# Pairing a minibinder with a strand edge on a DUF1059 protein

An exposed β-strand offers backbone hydrogen bonds to almost any strand that can line up with it, so a selective binder must also fit the surrounding side chains. On this bacterial DUF1059 domain-containing protein, that meant a largely nonpolar stretch of strand, flanked by charged residues and bordered by a helix. The structures and binding effects described here were computed and, however plausible, were not measured.

Target sequence: MARYYVDCRNSPSESNCTVALSADTKEELLEAAVQHAVQVHGHEDTTEFREQIKQMLKEGTPPA

Starting minibinder, 82 residues: SRLVTFRYRLIDPDGREVTITIIIRDGRYVADGSSSKALIAVTPFLHQGLSAAELHRAFERSFRRRGFTILEAEVIEIELPS

Modelled complex:
């Protein structure tokens, strides 16, 4: 089963976040990543922001 | 170094069985789940400064508040060679 992840360390605006999220599908991962960014980092849930997060999603296992 | 692993087996509000694993090592947090709802429930607490016990309580409280049923919970702490 393919895994997808997003890594906060790859975000230029989040210098102190060392969190990675992983999920089965891009759709589930996107939703979780957006809510993480909204709740933890104060971003707004907009179509434009969701597109930015989509560009950060990667296939595989997050690096240590 | 210390490796802390949290593993939960849950029933979500829709009645589906889901799992989530949170792994912490050297200040790095990785949360891997079968459901975005489970990932969302834990993500506010994934930051430095909370102990394994504090995180476990926070996760369980969040799961219950969001309507999950906790079927199993496992917290494993291992000291690893540096």
């Amino acid at each position: 089963m393919a895994r997808y992840y997003v890594d906060c360390r790859n975000s230029p605006s989040e210098s102190n976040c060392t969190v990675a999220l992983s999920a089965d599908t891009k759709e589930e991962l996107l939703e979780a990543a957006v809510q993480h960014a909204v709740q933890v980092h104060g971003h707004e849930d907009t179509t434009e922001f969701r597109e930015q997060i989509k560009q950060m999603l990667k296939e595989g296992t997050p690096p240590a | 170094s210390r490796l802390v692993t949290f593993r939960y087996r849950l029933i979500d509000p829709d009645g589906r069985e889901v799992t989530i694993t949170i792994i912490i090592r050297d200040g790095r947090y990785v949360a891997d789940g079968s459901s975005s709802k489970a990932l969302i429930a834990v993500t506010p607490f994934l930051h430095q400064g909370l102990s394994a016990a504090e995180l476990h309580r926070a996760f369980e409280r969040s799961f219950r508040r969001r309507g999950f049923t906790i079927l199993e919970a496992e917290v494993i702490e291992i000291e690893l060679p540096s």

In the starting model, the binder's third strand paired with target T18, A20 and S22, while its first helix lay against the target helix from E28 to H36. All mutations were in the binder, and each variant was compared with its parent, the best design up to that point.

## 1. R28L/V30I/A31H

On the pairing strand, R28 formed a salt bridge with target D7, V30 grazed target A20 and P62, and the A31 backbone bonded to target A20 and S22. Predicted affinity was far lower for the triple variant. It could not be placed reliably on the target, and the mutations' effects could not be separated.

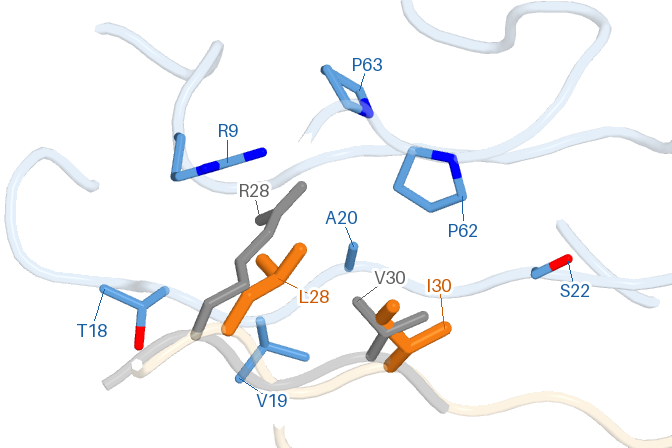
R28L and V30I (old side chains gray, new ones orange) beside target R9, T18, V19, A20, S22, P62 and P63 (blue). The close-ups each come from a single predicted structure, whose polar contacts are dashed; the description keeps to bonds found in a majority of the models.

## 2. I40L

I40, in the first helix, rested against target E31, A32 and Q35. Its isomer leucine was predicted to weaken binding greatly. L40 still met target A32 and Q35, and binder T43 gained a backbone hydrogen bond to target H36, but neither L40 nor binder S36 reached target E31. Moving the side-chain branch may have altered how the helices fitted together.

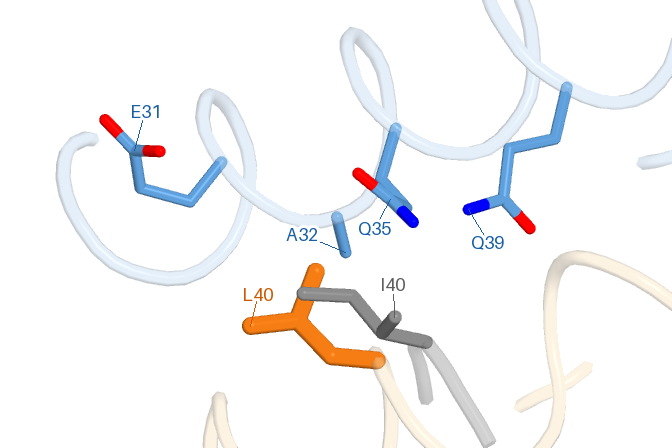
I40L against target E31, A32, Q35 and Q39.

## 3. A31G

A31 paired with target A20 and S22 through its main chain. With its methyl group removed, the design ranked worse. The hydrogen bonds survived, although binder I40 lost touch with target E31. Glycine's flexibility probably made the strand costlier to hold in its paired shape.

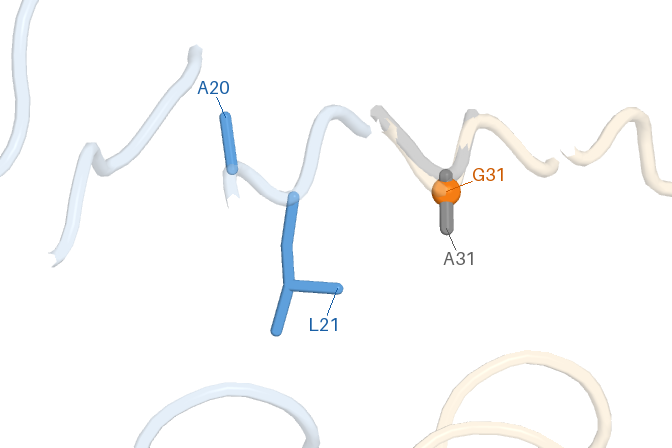
A31G beside target A20 and L21.

## 4. I24G/R28P

I24, on the second strand, had no lasting target contact, whereas R28 reached target D7 and the backbone of T18 and P63. This variant was expected to be a much weaker binder, and its placement was uncertain. Proline lacks an amide hydrogen and glycine offers little packing, so damage to the binder's own sheet was plausible.

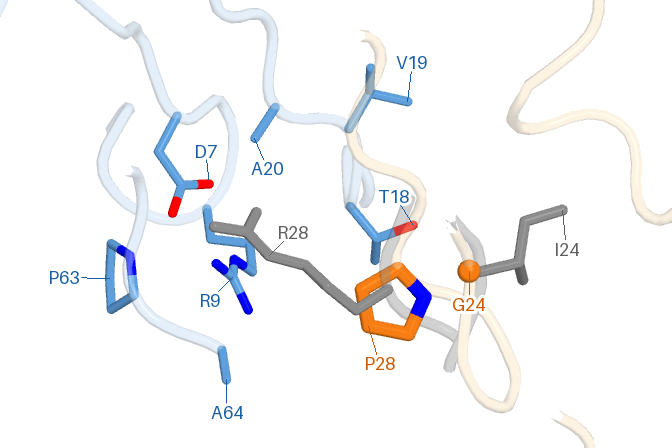
R28P and I24G, with target residues including D7, R9, T18 and P63.

## 5. R28S/Y29F

Besides its polar contacts, R28 lay against target R9 and A64. Y29 touched target V19 and paired with T18 and A20. The modelled interaction became far weaker. F29 kept the tyrosine's contacts, while S28 made only a hydrogen bond to target R9, which pointed to the missing arginine without isolating it.

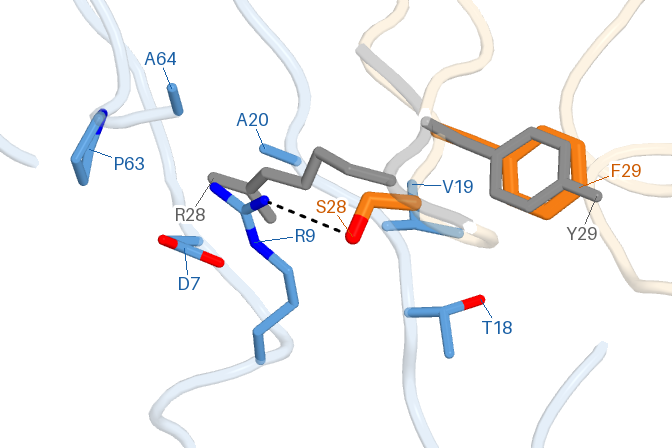
R28S and Y29F near target D7, R9, T18, V19 and A20.

## 6. Y29R/A31N

Both Y29 and A31 supplied backbone pairing, together spanning target T18, A20 and S22. The double mutation ranked far worse and yielded no dependable complex. Arginine and asparagine can form the same backbone bonds, so their polar side chains may have been a poor match for the surface around target V19.

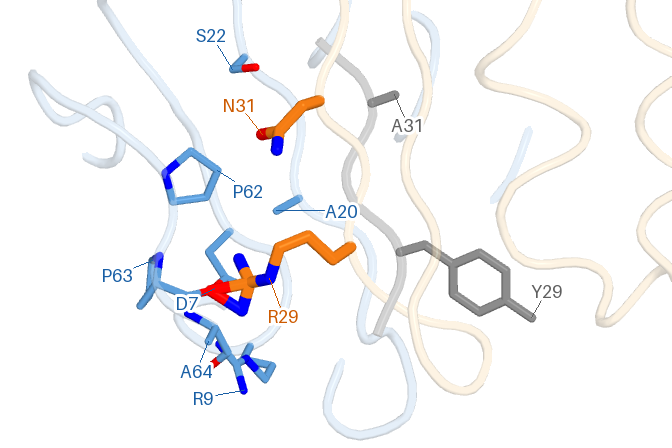
Y29R and A31N, with target D7, R9, A20, S22 and P62 to A64.

## 7. A31F/I40L

A31 sat opposite target A20 and S22, and I40 faced the target helix around A32. Changing both was predicted to weaken binding sharply. No clear binding mode emerged. Because I40L had already been costly alone, this said little about the phenylalanine.

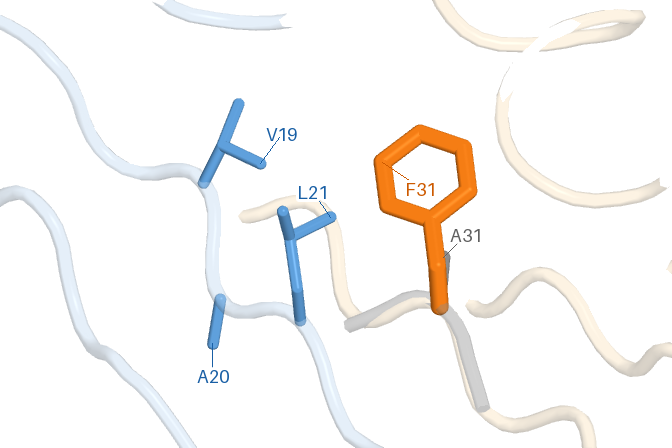
A31F next to target V19, A20 and L21.

## 8. V30I/L39K

V30 only brushed target A20 and P62, while L39, in the first helix, covered target A32. Predicted affinity fell steeply, leaving the arrangement of the complex unresolved. Burying a lysine charge against alanine seemed a likelier cause than adding a methyl group at position 30.

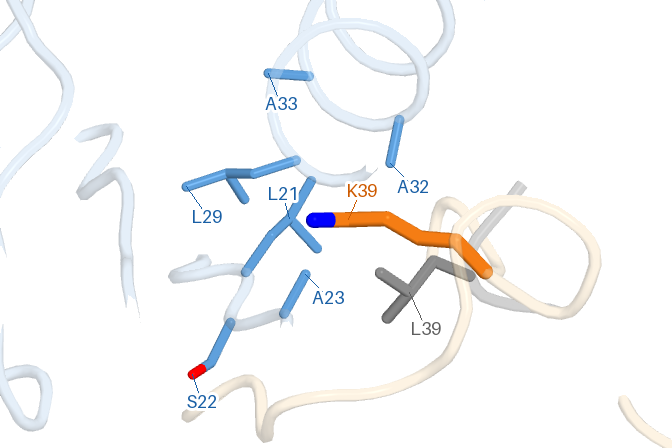
L39K laid onto the parent's pose, near target L21, S22, A23, L29, A32 and A33.

## 9. A31S/H47Q

A31 bonded to the backbone of target A20 and S22, and H47, in the loop after the first helix, made no persistent contact. This pair was predicted to strengthen binding, and the variant became the parent. S31 preserved the pairing, and Q47 hydrogen-bonded to the backbone of target N16 and T18. Glutamine's flexible amide suits exposed peptide groups and probably helped, though neither mutation was tested alone. Binder I40 lost its contact with target E31, suggesting that this contact was dispensable.

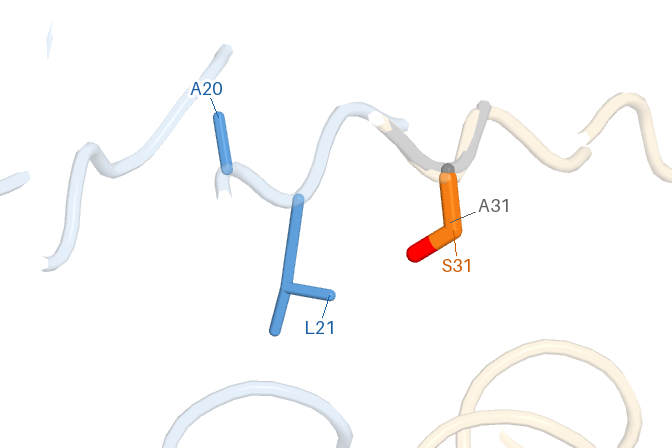
A31S beside target A20 and L21.

## 10. S34T/L46S/Q47M

Among these loop residues, S34 skimmed target D24 and E28, L46 leaned on target V19, and Q47 bonded to target N16 and T18. The variant ranked far below its parent and had no trustworthy pose. Serine lacks leucine's nonpolar bulk and methionine lacks glutamine's amide, so either could have loosened this edge of the interface.

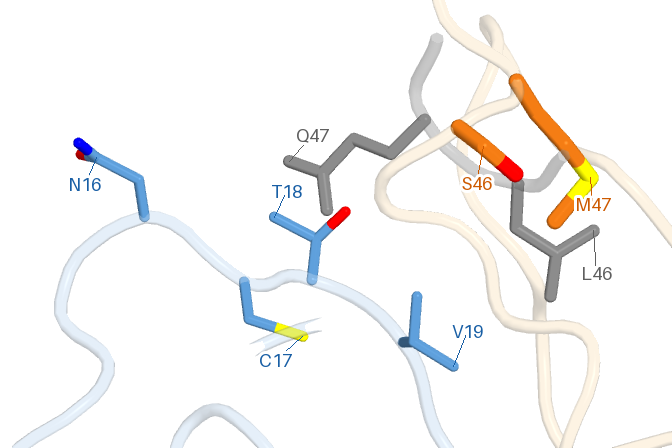
Q47M and L46S laid onto the parent's pose, beside target N16, C17, T18 and V19.

## 11. G33A

G33, at the end of the pairing strand, bonded to the backbone of target S22. With alanine there, predicted affinity was higher, and the mutation was carried forward. The pairing remained, and binder D32 gained a hydrogen bond to target S22. Alanine probably steadied the strand end, mirroring the cost of introducing glycine at position 31.

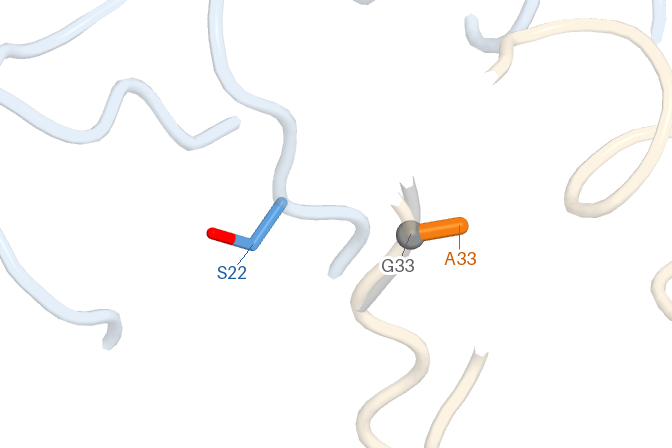
G33A opposite target S22.

## 12. R28N/L46E

R28 bridged to target D7, and L46 made a nonpolar contact with target V19. The modelled interaction was much weaker, with no convincing docked structure. Asparagine cannot supply a salt bridge and glutamate is a poor partner for valine, so both may have contributed.

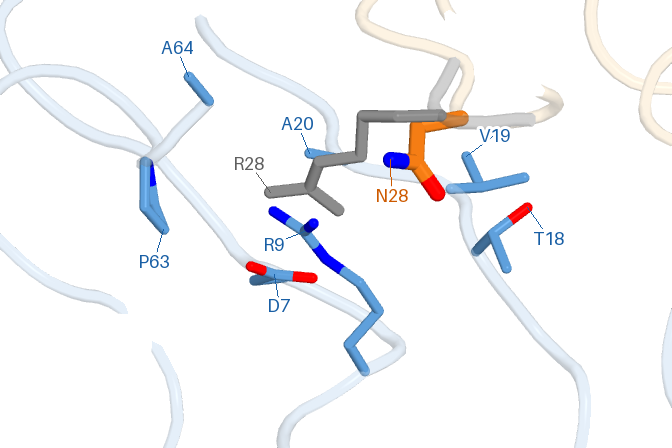
R28N among target D7, R9, T18, P63 and A64.

## 13. R28K/A33R

R28 engaged target D7, T18 and P63, while A33, at the strand's other end, paired with target S22. The result was expected to be a far weaker binder, and its contacts could not be assigned. Lysine keeps the charge but lacks arginine's spread of hydrogen-bond donors. Equally, R33 could have been too bulky, or been repelled by target R3.

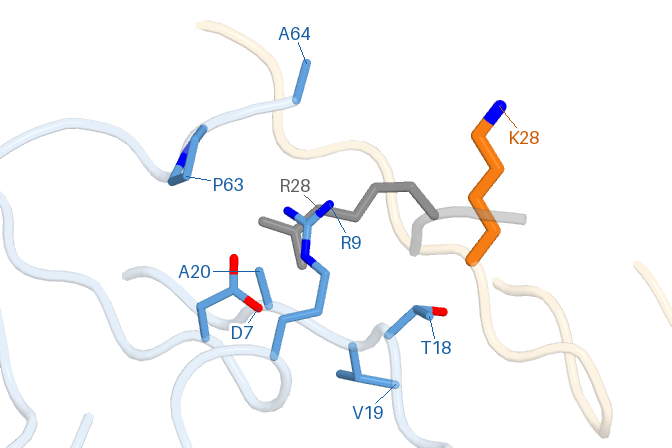
R28K with target D7, R9, T18, P63 and A64.

## 14. R28V/L46M

In the parent, R28 linked target D7 to the backbone at T18 and P63, and L46 touched target V19. These mutations lowered predicted affinity greatly. M46 still reached target V19, but V28 merely rested against target R9 and T18, and binder D32 lost its hydrogen bond to target S22. Nonpolar packing apparently could not replace the arginine's polar network.

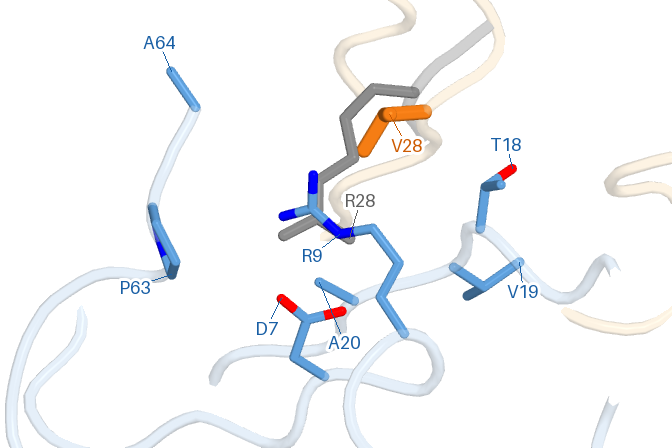
R28V near target D7, R9, T18, P63 and A64.

## 15. D32Q/S36R

D32 formed a salt bridge with target R3 and a hydrogen bond with S22. In the first helix, S36 bonded to target E28 and nestled against E31 and A32. The variant ranked far worse. R36 gained a salt bridge to target E28 but lost contact with A32, while Q32 kept only its packing against target S22. The new ion pair, probably exposed to solvent, seemed not to repay those losses.

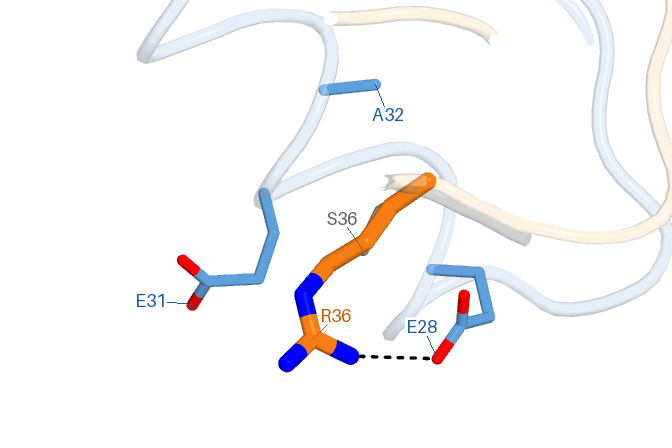
S36R facing target E28, E31 and A32.

## 16. T43L/Q47N/R57K

T43, in the first helix, hydrogen-bonded to target H36, and Q47 held target N16, C17 and T18. R57, in the second helix, had no regular target partner. Binding was predicted to be much weaker. L43 packed against target L21, Q35 and H36 without the hydrogen bond, and N47, a methylene shorter than glutamine, scarcely reached the target loop. The lost polar contacts offered the likeliest explanation.

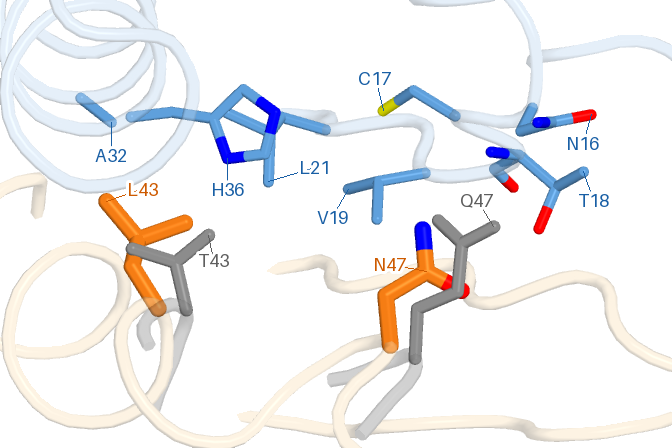
T43L and Q47N, with target N16 to V19, L21, A32 and H36.

## 17. S31T

S31 paired with target A20 and S22. Adding a methyl group made the modelled interaction far weaker. The contacts were unchanged and did not explain the drop. Threonine ordinarily favors strands, so limited room was one possibility, consistent with the poor showing of the variants carrying histidine, asparagine or phenylalanine here.

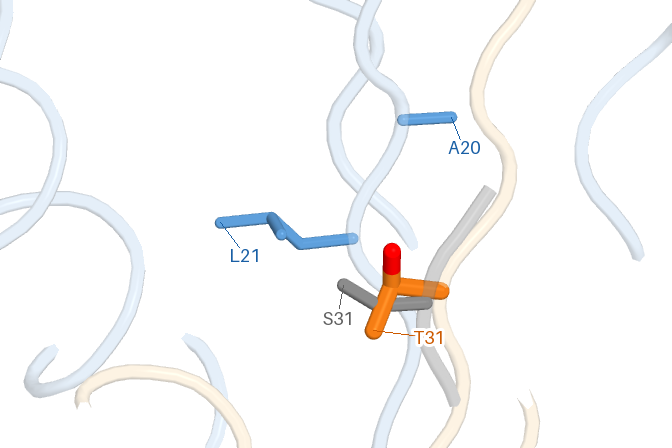
S31T beside target A20 and L21.

## 18. D14E/V30I/H56Q

V30 now lay against target P62, while D14 in a loop and H56 in the second helix had no stable target contacts. The variant was expected to be a stronger binder and became the parent. I30 also met target P62, and E14 and Q56 gained no contacts, so the source of the improvement was unclear. Isoleucine may have filled the space better, and its acceptance suggested that the accompanying mutations had hurt variants 1 and 8.

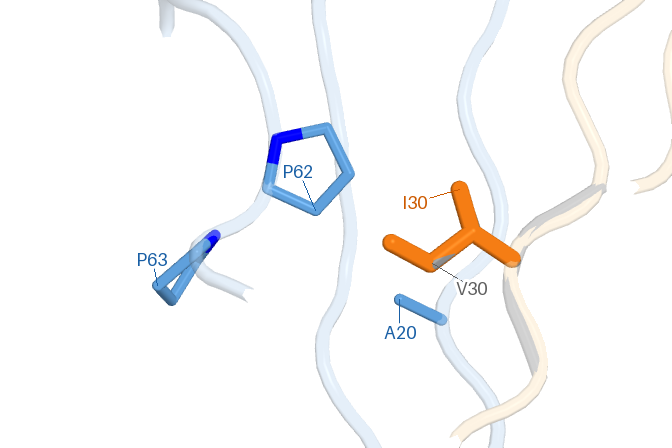
V30I near target A20, P62 and P63.

## 19. R28Y/Q47T

R28 and Q47 both bonded to the backbone of target T18, with R28 also bridging to target D7. Predicted affinity was far lower, and the binder's position could not be established. Tyrosine lacks the charge and threonine the reach, which plausibly disrupted both sets of contacts.

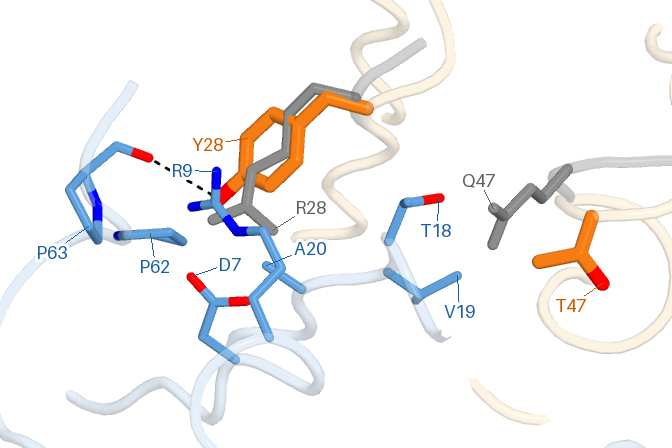
R28Y and Q47T, with target residues including D7, R9, T18, V19 and P63.

## What the predictions favor

The best design overall was variant 18, which carried D14E/V30I/A31S/G33A/H47Q/H56Q. It ranked far better than the start, and its interface was predicted with confidence.

Final sequence: SRLVTFRYRLIDPEGREVTITIIIRDGRYISDASSSKALIAVTPFLQQGLSAAELQRAFERSFRRRGFTILEAEVIEIELPS

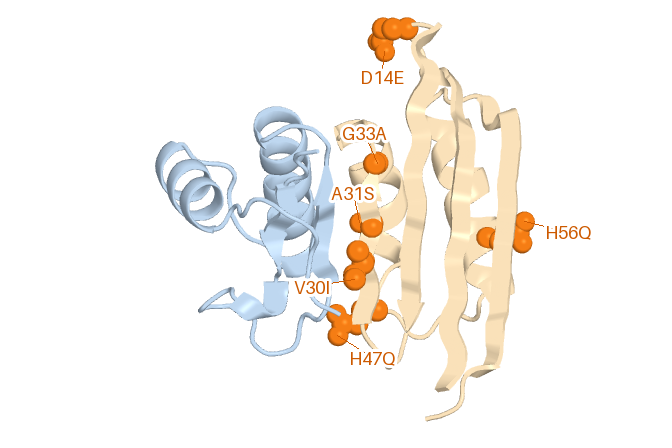
The final complex, with the target pale blue, the binder pale orange and side chains that differ from the start as orange spheres.

The predictions favored a steady strand pairing binder positions 29, 31 and 33 with target T18, A20 and S22. That meant an aromatic residue at 29, serine or alanine at 31 and alanine at 33, with isoleucine or valine at 30 against target P62. Complementary charges flanked the pairing, R28 meeting target D7 and D32 meeting target R3. Every variant lacking R28 ranked far worse, although each carried another mutation too.

Beside the strand, the preferred design placed nonpolar L39 and I40 against target A32, and L46 against target V19. Small hydroxyl-bearing residues at binder positions 36 and 43 bonded to target E28 and H36, and Q47 had the length to reach the target's loop backbone.

The clearest changes to avoid, because they were tested alone, were glycine at 31 or 33, threonine at 31 and leucine at 40. The combined mutations argued more tentatively against putting charges on the nonpolar contacts or trading hydrogen bonds for extra bulk.